# Antibody Fv design against a UPF0758 domain-containing protein

The target was a UPF0758 domain-containing protein from Deltaproteobacteria bacterium RBG_13_52_11.

Target sequence: MDTAPGQRWRHPGGKLRELGPKNLSDAELLAILISAGIKGKPAEKIAEEILARFGSFKGMVNQPLKKFLEIKGLGAVKIHRIAAAFEIARRMGGRQ

Starting Fv, with heavy (HC) and light (LC) chains each numbered sequentially: VH: QVQLVQSGGGLVQPGGSLRVSCAASGFTLSDYYMDWVRQAPGKGFEWVGRSLDKTYHYTTEYAASVRGRFTISRHTSEDLLYLELNTVKTEDTAVYFCARGIDNTLTIGGSVVYLDIWGQGTMVTVSS VL: DIQMTQSPSSVSASVGDRVIITCRASQGINDYLAWYQQKPGRAPRLLIYDASTLQSGVPSRFSGRGSGTEFTLTINSLQPEDFATYYCQQYLNYLTTFGGGTKVEIK

The predicted pose of the binder on its target:
Amino acid sequence: MDTAPGQRWRHPGGKLRELGPKNLSDAELLAILISAGIKGKPAEKIAEEILARFGSFKGMVNQPLKKFLEIKGLGAVKIHRIAAAFEIARRMGGRQ
Amino acid sequence: QVQLVQSGGGLVQPGGSLRVSCAASGFTLSDYYMDWVRQAPGKGFEWVGRSLDKTYHYTTEYAASVRGRFTISRHTSEDLLYLELNTVKTEDTAVYFCARGIDNTLTIGGSVVYLDIWGQGTMVTVSS
Amino acid sequence: DIQMTQSPSSVSASVGDRVIITCRASQGINDYLAWYQQKPGRAPRLLIYDASTLQSGVPSRFSGRGSGTEFTLTINSLQPEDFATYYCQQYLNYLTTFGGGTKVEIK
């Protein structure tokens, strides 16, 4: 089923717009960075596999980029977007 | 010639304070992570702490055994790194090494750091 | 903290012998392991980083293997200048830790 009754979105980007980013799961946040999935594997499923493999956002830290490439549907461009988001967060963290 | 030259050290009483220094030559200190590692007489190595580089505003990290007692700082214009040892204990007796940290590994969200250049070491003895 | 267990603690060997030193990590550390050589009264020298990459200027008789939790340093033909203590270091995160060392003694 694509949408529950009363739901106003079909994808994490729409959920972010309608409910704000606080209401997204970690997988939904990653799915937005991944943007599009591949045939038979939507971005949400790719994001879920990342989190299953590494445990959490914190578990993704210091993992080599090549381990992310092992996940089907996660190519270099998508991995670079995730890496850029984490570097932005790193530069903001530990600072006032 | 890339090198790290240390100075300071010596004898200090328990509860006292001491500063050890590390001078870089042949490279720009602000571009590198810098670590302090100590080796007690006849023992292996214990990591003491790290100063991140200019990109991360020289944020510091410490081993639990020294946190709150030791301070890492830099003199950016002079390519100098310092370790201030405060409230020292006899178990702080060791040779203290500064070392340059290298992060060449492609990772997400953090750094994996090995130590390619080490200073010659500075002996700190905590004894009454 | 990630514990590094190094074995053997010492070995006596002759010039030309093969020496193998092992480090085991208490959890997976990918390939983030370095090997150092230290001679008495001196600073350590980096030999190998990322488990198997030889540092520039280090003789090819040194090699490293392993991934995950088990790692080895091999000296294929021991030379008189290889008398030293060897240490491994894991650097998976900022709380880096070292093995206890292996003293290599030349007969």

All structures and outcomes were predicted by computation, and none was measured experimentally.

## Round 1: HC T59I

In CDR-H2, T59I replaced a threonine that grazed target G94 and R95. Predicted binding was essentially unchanged, so the starting design remained the parent, the best design so far. Isoleucine packed against both residues, but that contact near the target's tail apparently added little.

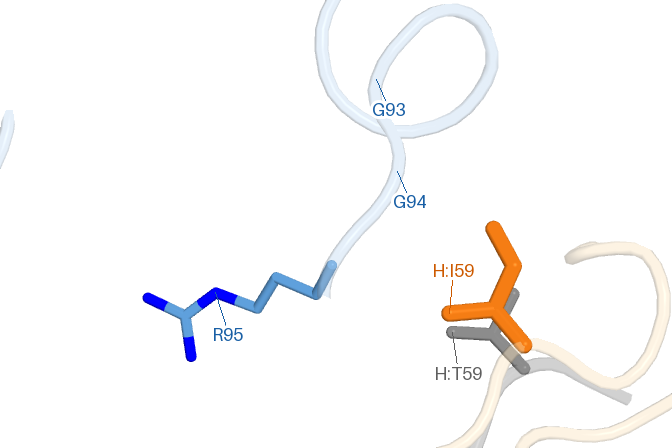
HC T59I near target G93, G94 and R95, with the old side chain gray, the new one orange and target residues blue. In every panel, a dashed line is a polar contact in that particular model; a bond that most other predictions lack is treated as absent in the text.

## Round 2: HC T107D + LC Y32I + LC N93G

These swaps surrounded target N62. HC T107 in CDR-H3 rested against it and target Q63, LC Y32 in CDR-L1 hydrogen-bonded to its backbone, and LC N93 in CDR-L3 brushed it. The variant was a poorer predicted binder and was dropped. It could not be placed reliably, leaving the responsible swap unknown.

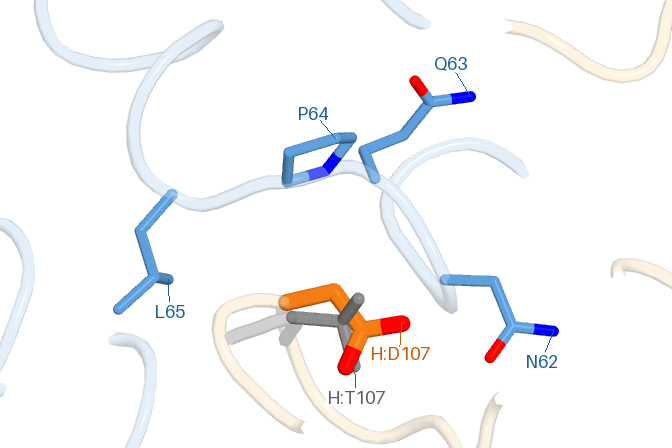
HC T107D beside target N62, Q63, P64 and L65.

## Round 3: HC I108T + HC G109Q + LC Y32F

HC I108 in CDR-H3 sat among target L65, F68, A83 and F86, with backbone hydrogen bonds to N62 and Q63. HC G109 skimmed target V61, F86 and R90, while LC Y32 bonded to target N62. Together the swaps gave a poorer predicted binder with an uncertain pose, and the parent stood. Threonine may have been too polar for that hydrophobic pocket, although its effect was not isolated.

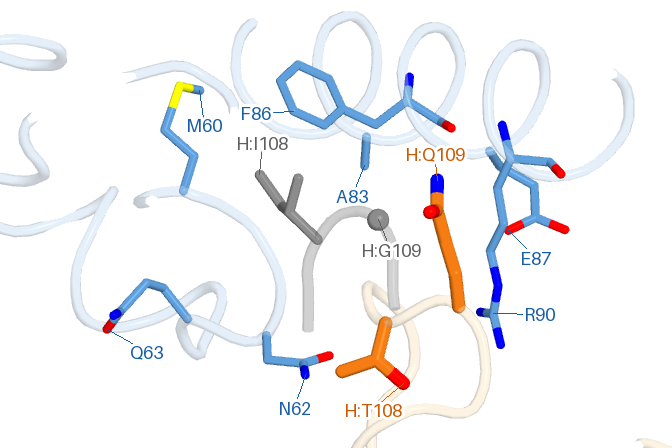
HC I108T + G109Q overlaid on the parent's pose, near target N62, A83, F86 and R90.

## Round 4: HC Y56R + HC H57R + LC D31S

In CDR-H2, Y56 lay against target E87, R90 and R91, hydrogen-bonding to E87 and R90, while HC H57 had no stable contact. LC D31 lightly touched target K66. This combination was discarded as a poorer predicted binder. No dependable pose emerged, but the added positive charge may have repelled the target's arginines.

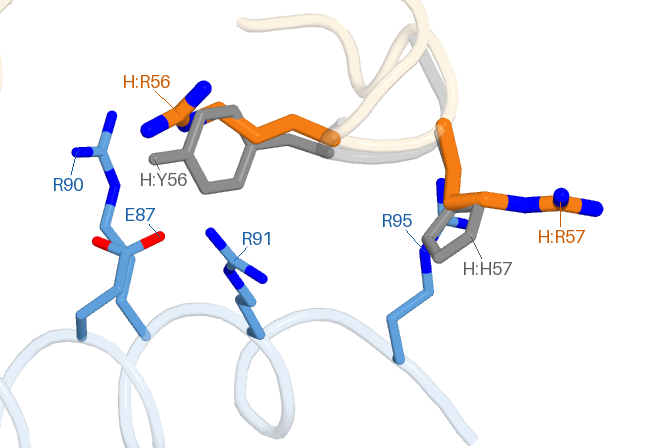
HC Y56R + H57R overlaid on the parent's pose, near target E87, R90, R91 and R95.

## Round 5: HC L106M

L106 in CDR-H3 met target L65 through both packing and a backbone hydrogen bond. Methionine made a better predicted binder, which became the parent. The backbone bond persisted while the packing disappeared, so the contacts did not explain the gain.

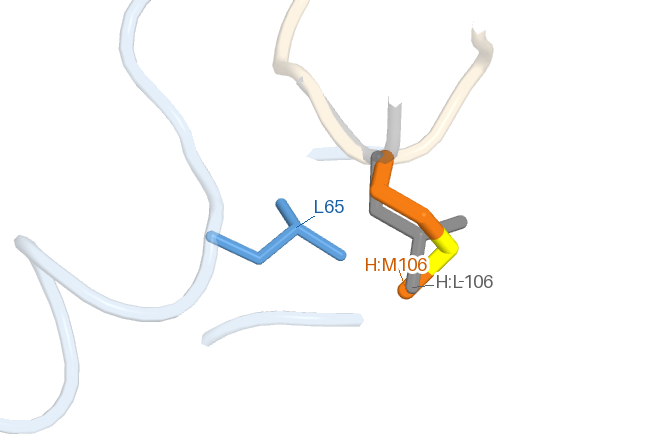
HC L106M beside target L65.

## Round 6: HC I108N

Asparagine replaced the isoleucine lodged among target L65, F68, A83 and F86. The result, a far poorer predicted binder, was set aside. Its pose was unresolved, but burying an amide among nonpolar side chains probably cost hydration without supplying hydrogen-bond partners.

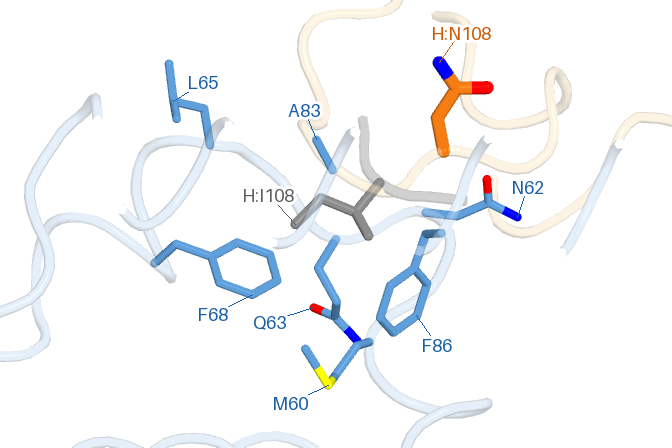
HC I108N with target L65, F68, A83 and F86.

## Round 7: HC I108L

The same isoleucine, facing target L65, F68, A83 and F86, was swapped for leucine. This was a better predicted binder and was carried forward. Leucine retained the packing and backbone bonds and also reached target M60 and I82. Branching one carbon farther from the backbone probably let it fill the pocket more fully.

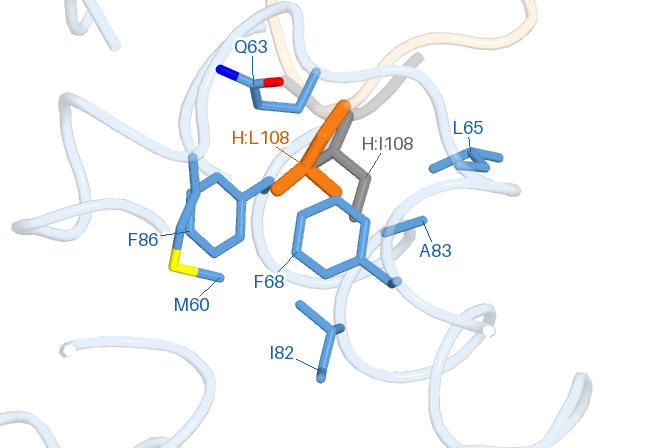
HC I108L among target M60, L65, F68, I82, A83 and F86.

## Round 8: HC T107F

T107F put an aromatic ring where threonine had rested on target N62 and Q63. The variant was a far poorer predicted binder and was not kept. No reliable placement was found; the ring may have been too bulky where CDR-H3 ran close to the target's loop.

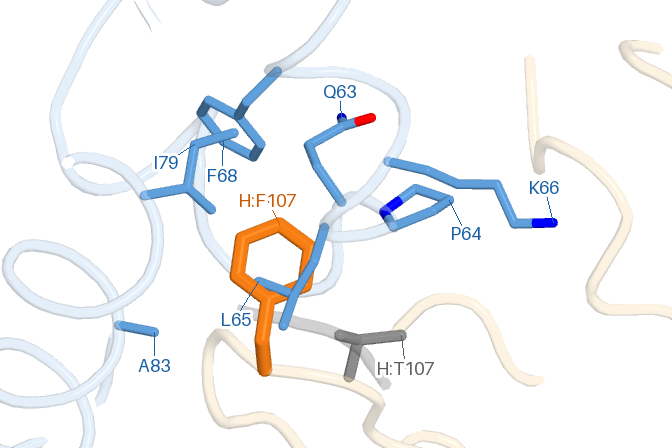
HC T107F overlaid on the parent's pose, near target Q63, P64, L65 and F68.

## Round 9: HC L108Q + HC G110R + LC Y32K

HC L108 occupied the pocket, the HC G110 backbone bonded to target R90, and LC Y32 contacted target N62 and P64. Swapping all three produced a far poorer predicted binder without a trustworthy pose, so the parent stayed. Polar glutamine in the pocket and added positive charge near a basic surface were plausible but inseparable causes.

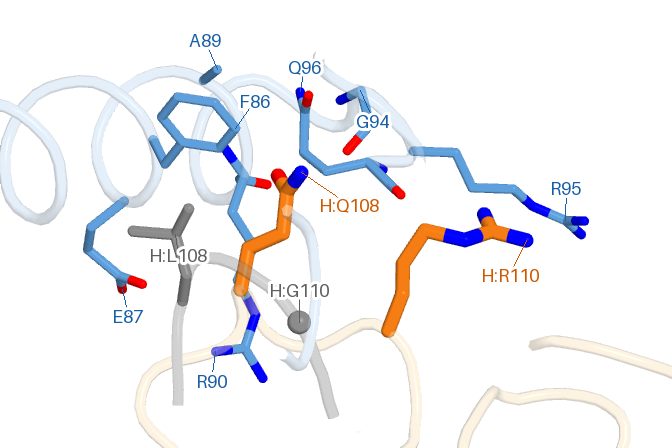
HC L108Q + G110R overlaid on the parent's pose, near target F86, E87 and R90.

## Round 10: HC D103L + HC S111L + LC Y32G

In CDR-H3, D103 formed a salt bridge with target R90, and HC S111 hydrogen-bonded to target R90 and N62. LC Y32 engaged target N62 and P64. A far poorer predicted binder resulted and was dropped.

HC L103 and LC G32 made no lasting contact, while HC L111 kept its backbone bond to N62 but merely packed against R90. The backbone bond to R90 shifted from HC G110 to G109, HC T107 gained contact with target P64, and LC N30 lost its bond to target K67. The net loss of polar contacts probably outweighed the new packing.

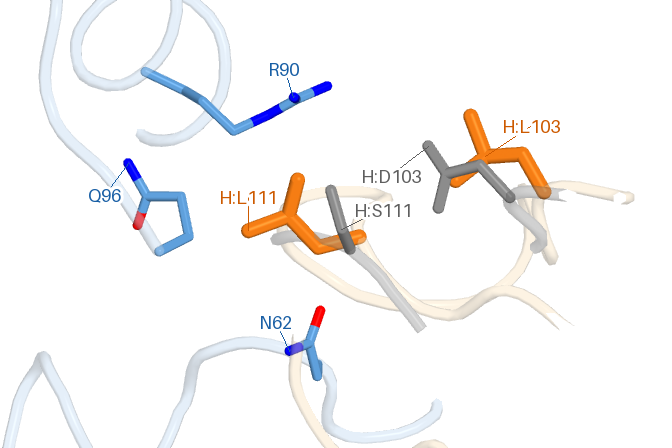
HC S111L + D103L with target N62, R90 and Q96.

## Round 11: LC Y32H

Histidine replaced the tyrosine that bonded to the target N62 backbone and leaned on P64. The variant was a comparable predicted binder, and the parent was retained. Histidine reproduced both contacts, suggesting that a smaller polar ring could do the same job.

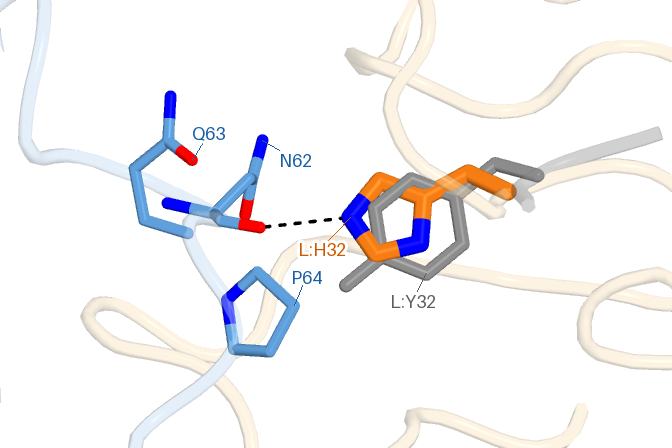
LC Y32H beside target N62, Q63 and P64.

## Round 12: LC L92I

L92 in CDR-L3 hydrogen-bonded to target N62 through its backbone. Isoleucine left predicted binding about level and was not adopted. The bond survived, as expected for a contact that did not use the side chain.

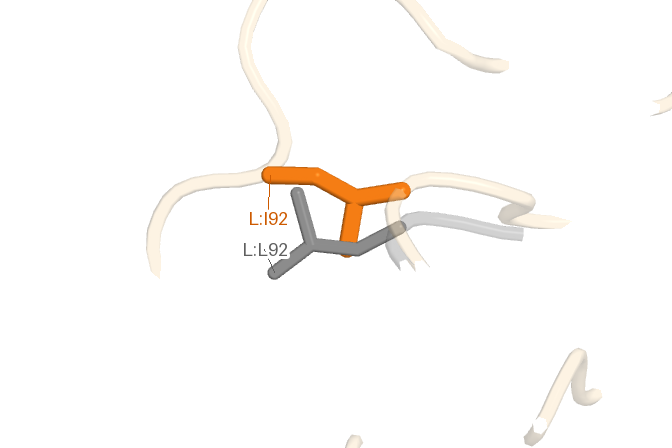
Close-up of LC L92I.

## Round 13: LC L92G

L92G removed the side chain from the same residue, whose backbone bonded to target N62. A better predicted binder emerged and became the parent. Glycine kept that bond, although LC Y32 lost its own to N62. The contacts did not account for the improvement; greater backbone freedom was one possibility.

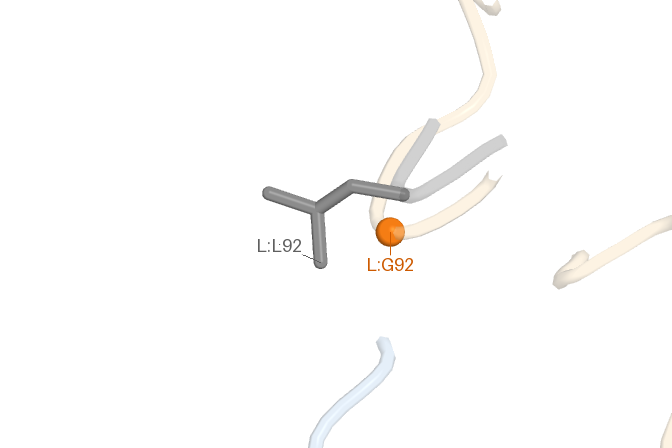
Close-up of LC L92G.

## Round 14: HC L108F

Phenylalanine replaced the leucine enclosed by target M60, L65, F68, I82, A83 and F86. It made a poorer predicted binder, so leucine stayed. The ring preserved those contacts and the backbone bonds and added target I79, but may have overfilled the pocket.

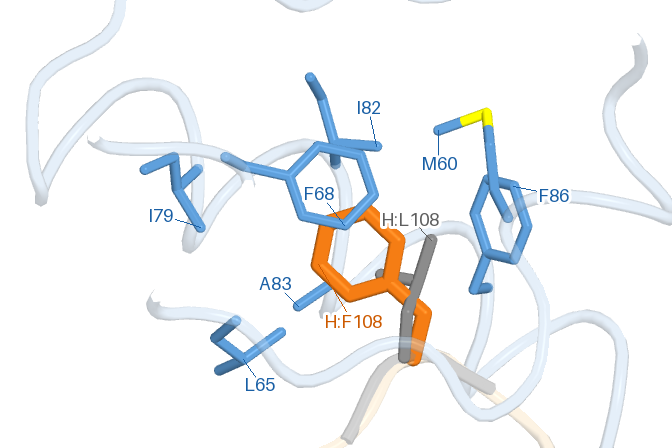
HC L108F among target M60, L65, F68, I79, I82, A83 and F86.

## Round 15: HC Y56W

Y56W enlarged the ring lying against target E87, R90 and R91. The variant was discarded as a far poorer predicted binder. Its pose was uncertain, but tryptophan, bulkier and lacking an oxygen to accept a hydrogen bond, was probably a worse partner for R90.

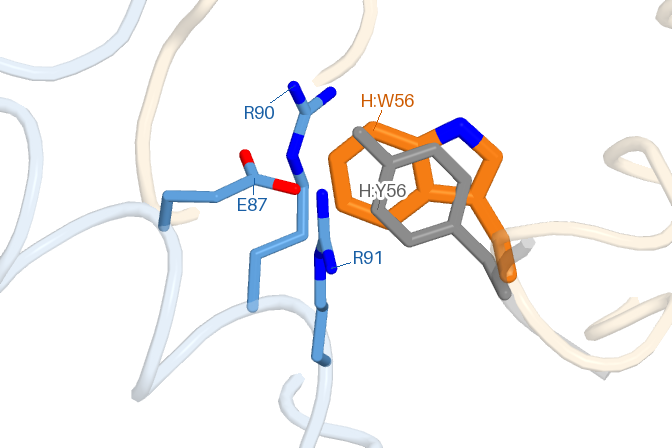
HC Y56W overlaid on the parent's pose, near target E87, R90 and R91.

## Round 16: HC D53N + HC Y56D + HC D103E

HC D53 had no persistent contact, HC Y56 engaged target E87, R90 and R91, and HC D103 by now only grazed R90. The combination was a better predicted binder, and all three swaps were kept.

HC D56 formed a salt bridge with R90, while HC N53 and E103 made no stable contact. HC G110 and S111 lost their hydrogen bonds to R90. Charge pairing was a likely benefit, consistent with round 4, but no variant tested Y56D alone.

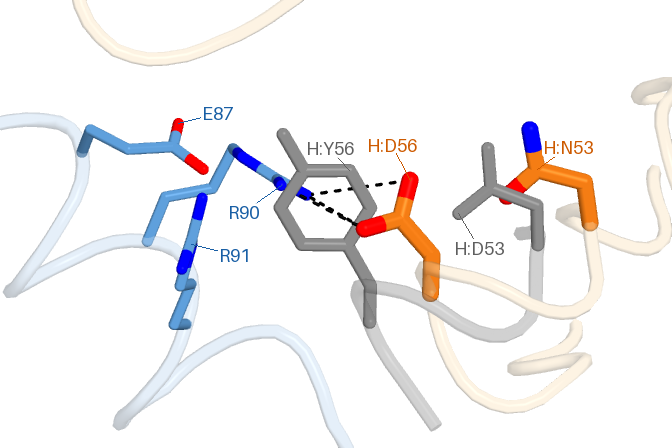
HC Y56D + D53N with target E87, R90 and R91.

## Round 17: HC L108D

Aspartate replaced the leucine seated against target M60, L65, F68, I82, A83 and F86. This gave a far poorer predicted binder, and the parent stood. No reliable pose was obtained, probably because burying a charge in a nonpolar pocket is costly.

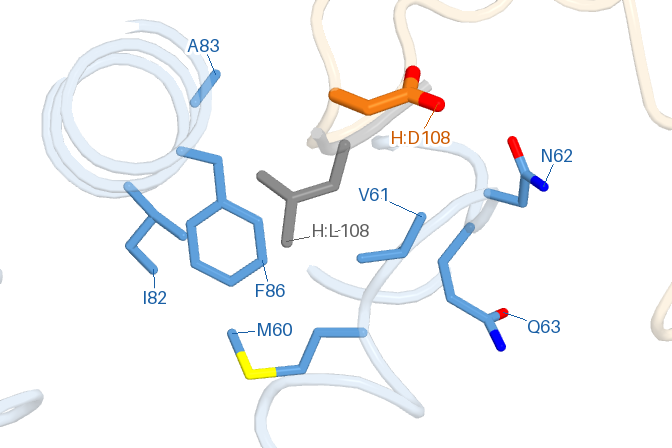
HC L108D near target M60, I82, A83 and F86.

## Final design and target preferences

The best design came from round 16 and carried HC D53N + Y56D + D103E + L106M + I108L with LC L92G. It was a far better predicted binder than the start, with a confidently modelled interface.

Final sequence: VH: QVQLVQSGGGLVQPGGSLRVSCAASGFTLSDYYMDWVRQAPGKGFEWVGRSLNKTDHYTTEYAASVRGRFTISRHTSEDLLYLELNTVKTEDTAVYFCARGIENTMTLGGSVVYLDIWGQGTMVTVSS VL: DIQMTQSPSSVSASVGDRVIITCRASQGINDYLAWYQQKPGRAPRLLIYDASTLQSGVPSRFSGRGSGTEFTLTINSLQPEDFATYYCQQYGNYLTTFGGGTKVEIK

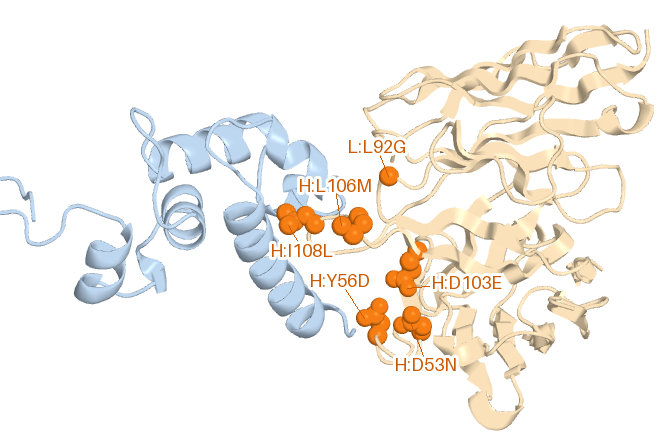
The final complex, with the target pale blue, the binder pale orange and side chains changed from the start as orange spheres.

The predictions favored a medium-sized aliphatic side chain at HC 108, with leucine the best tested fit to target M60, L65, F68, I82, A83 and F86. Around this anchor, the backbones of HC M106, L108 and S111 hydrogen-bonded along the target's N62 to L65 segment, while HC T107 and V112 supplied compact packing.

At the edges, they favored an acidic partner for target R90 at HC 56, though that evidence came from combined swaps. LC N30 offered hydrogen bonds to target Q63 and K67, and either tyrosine or histidine at LC 32 suited target P64. Methionine at HC 106 and glycine at LC 92 were preferred for unclear reasons.

The predictions disfavored polar, charged or oversized residues at HC 108, phenylalanine at HC 107, tryptophan at HC 56 and, less certainly, added positive charge near target R90.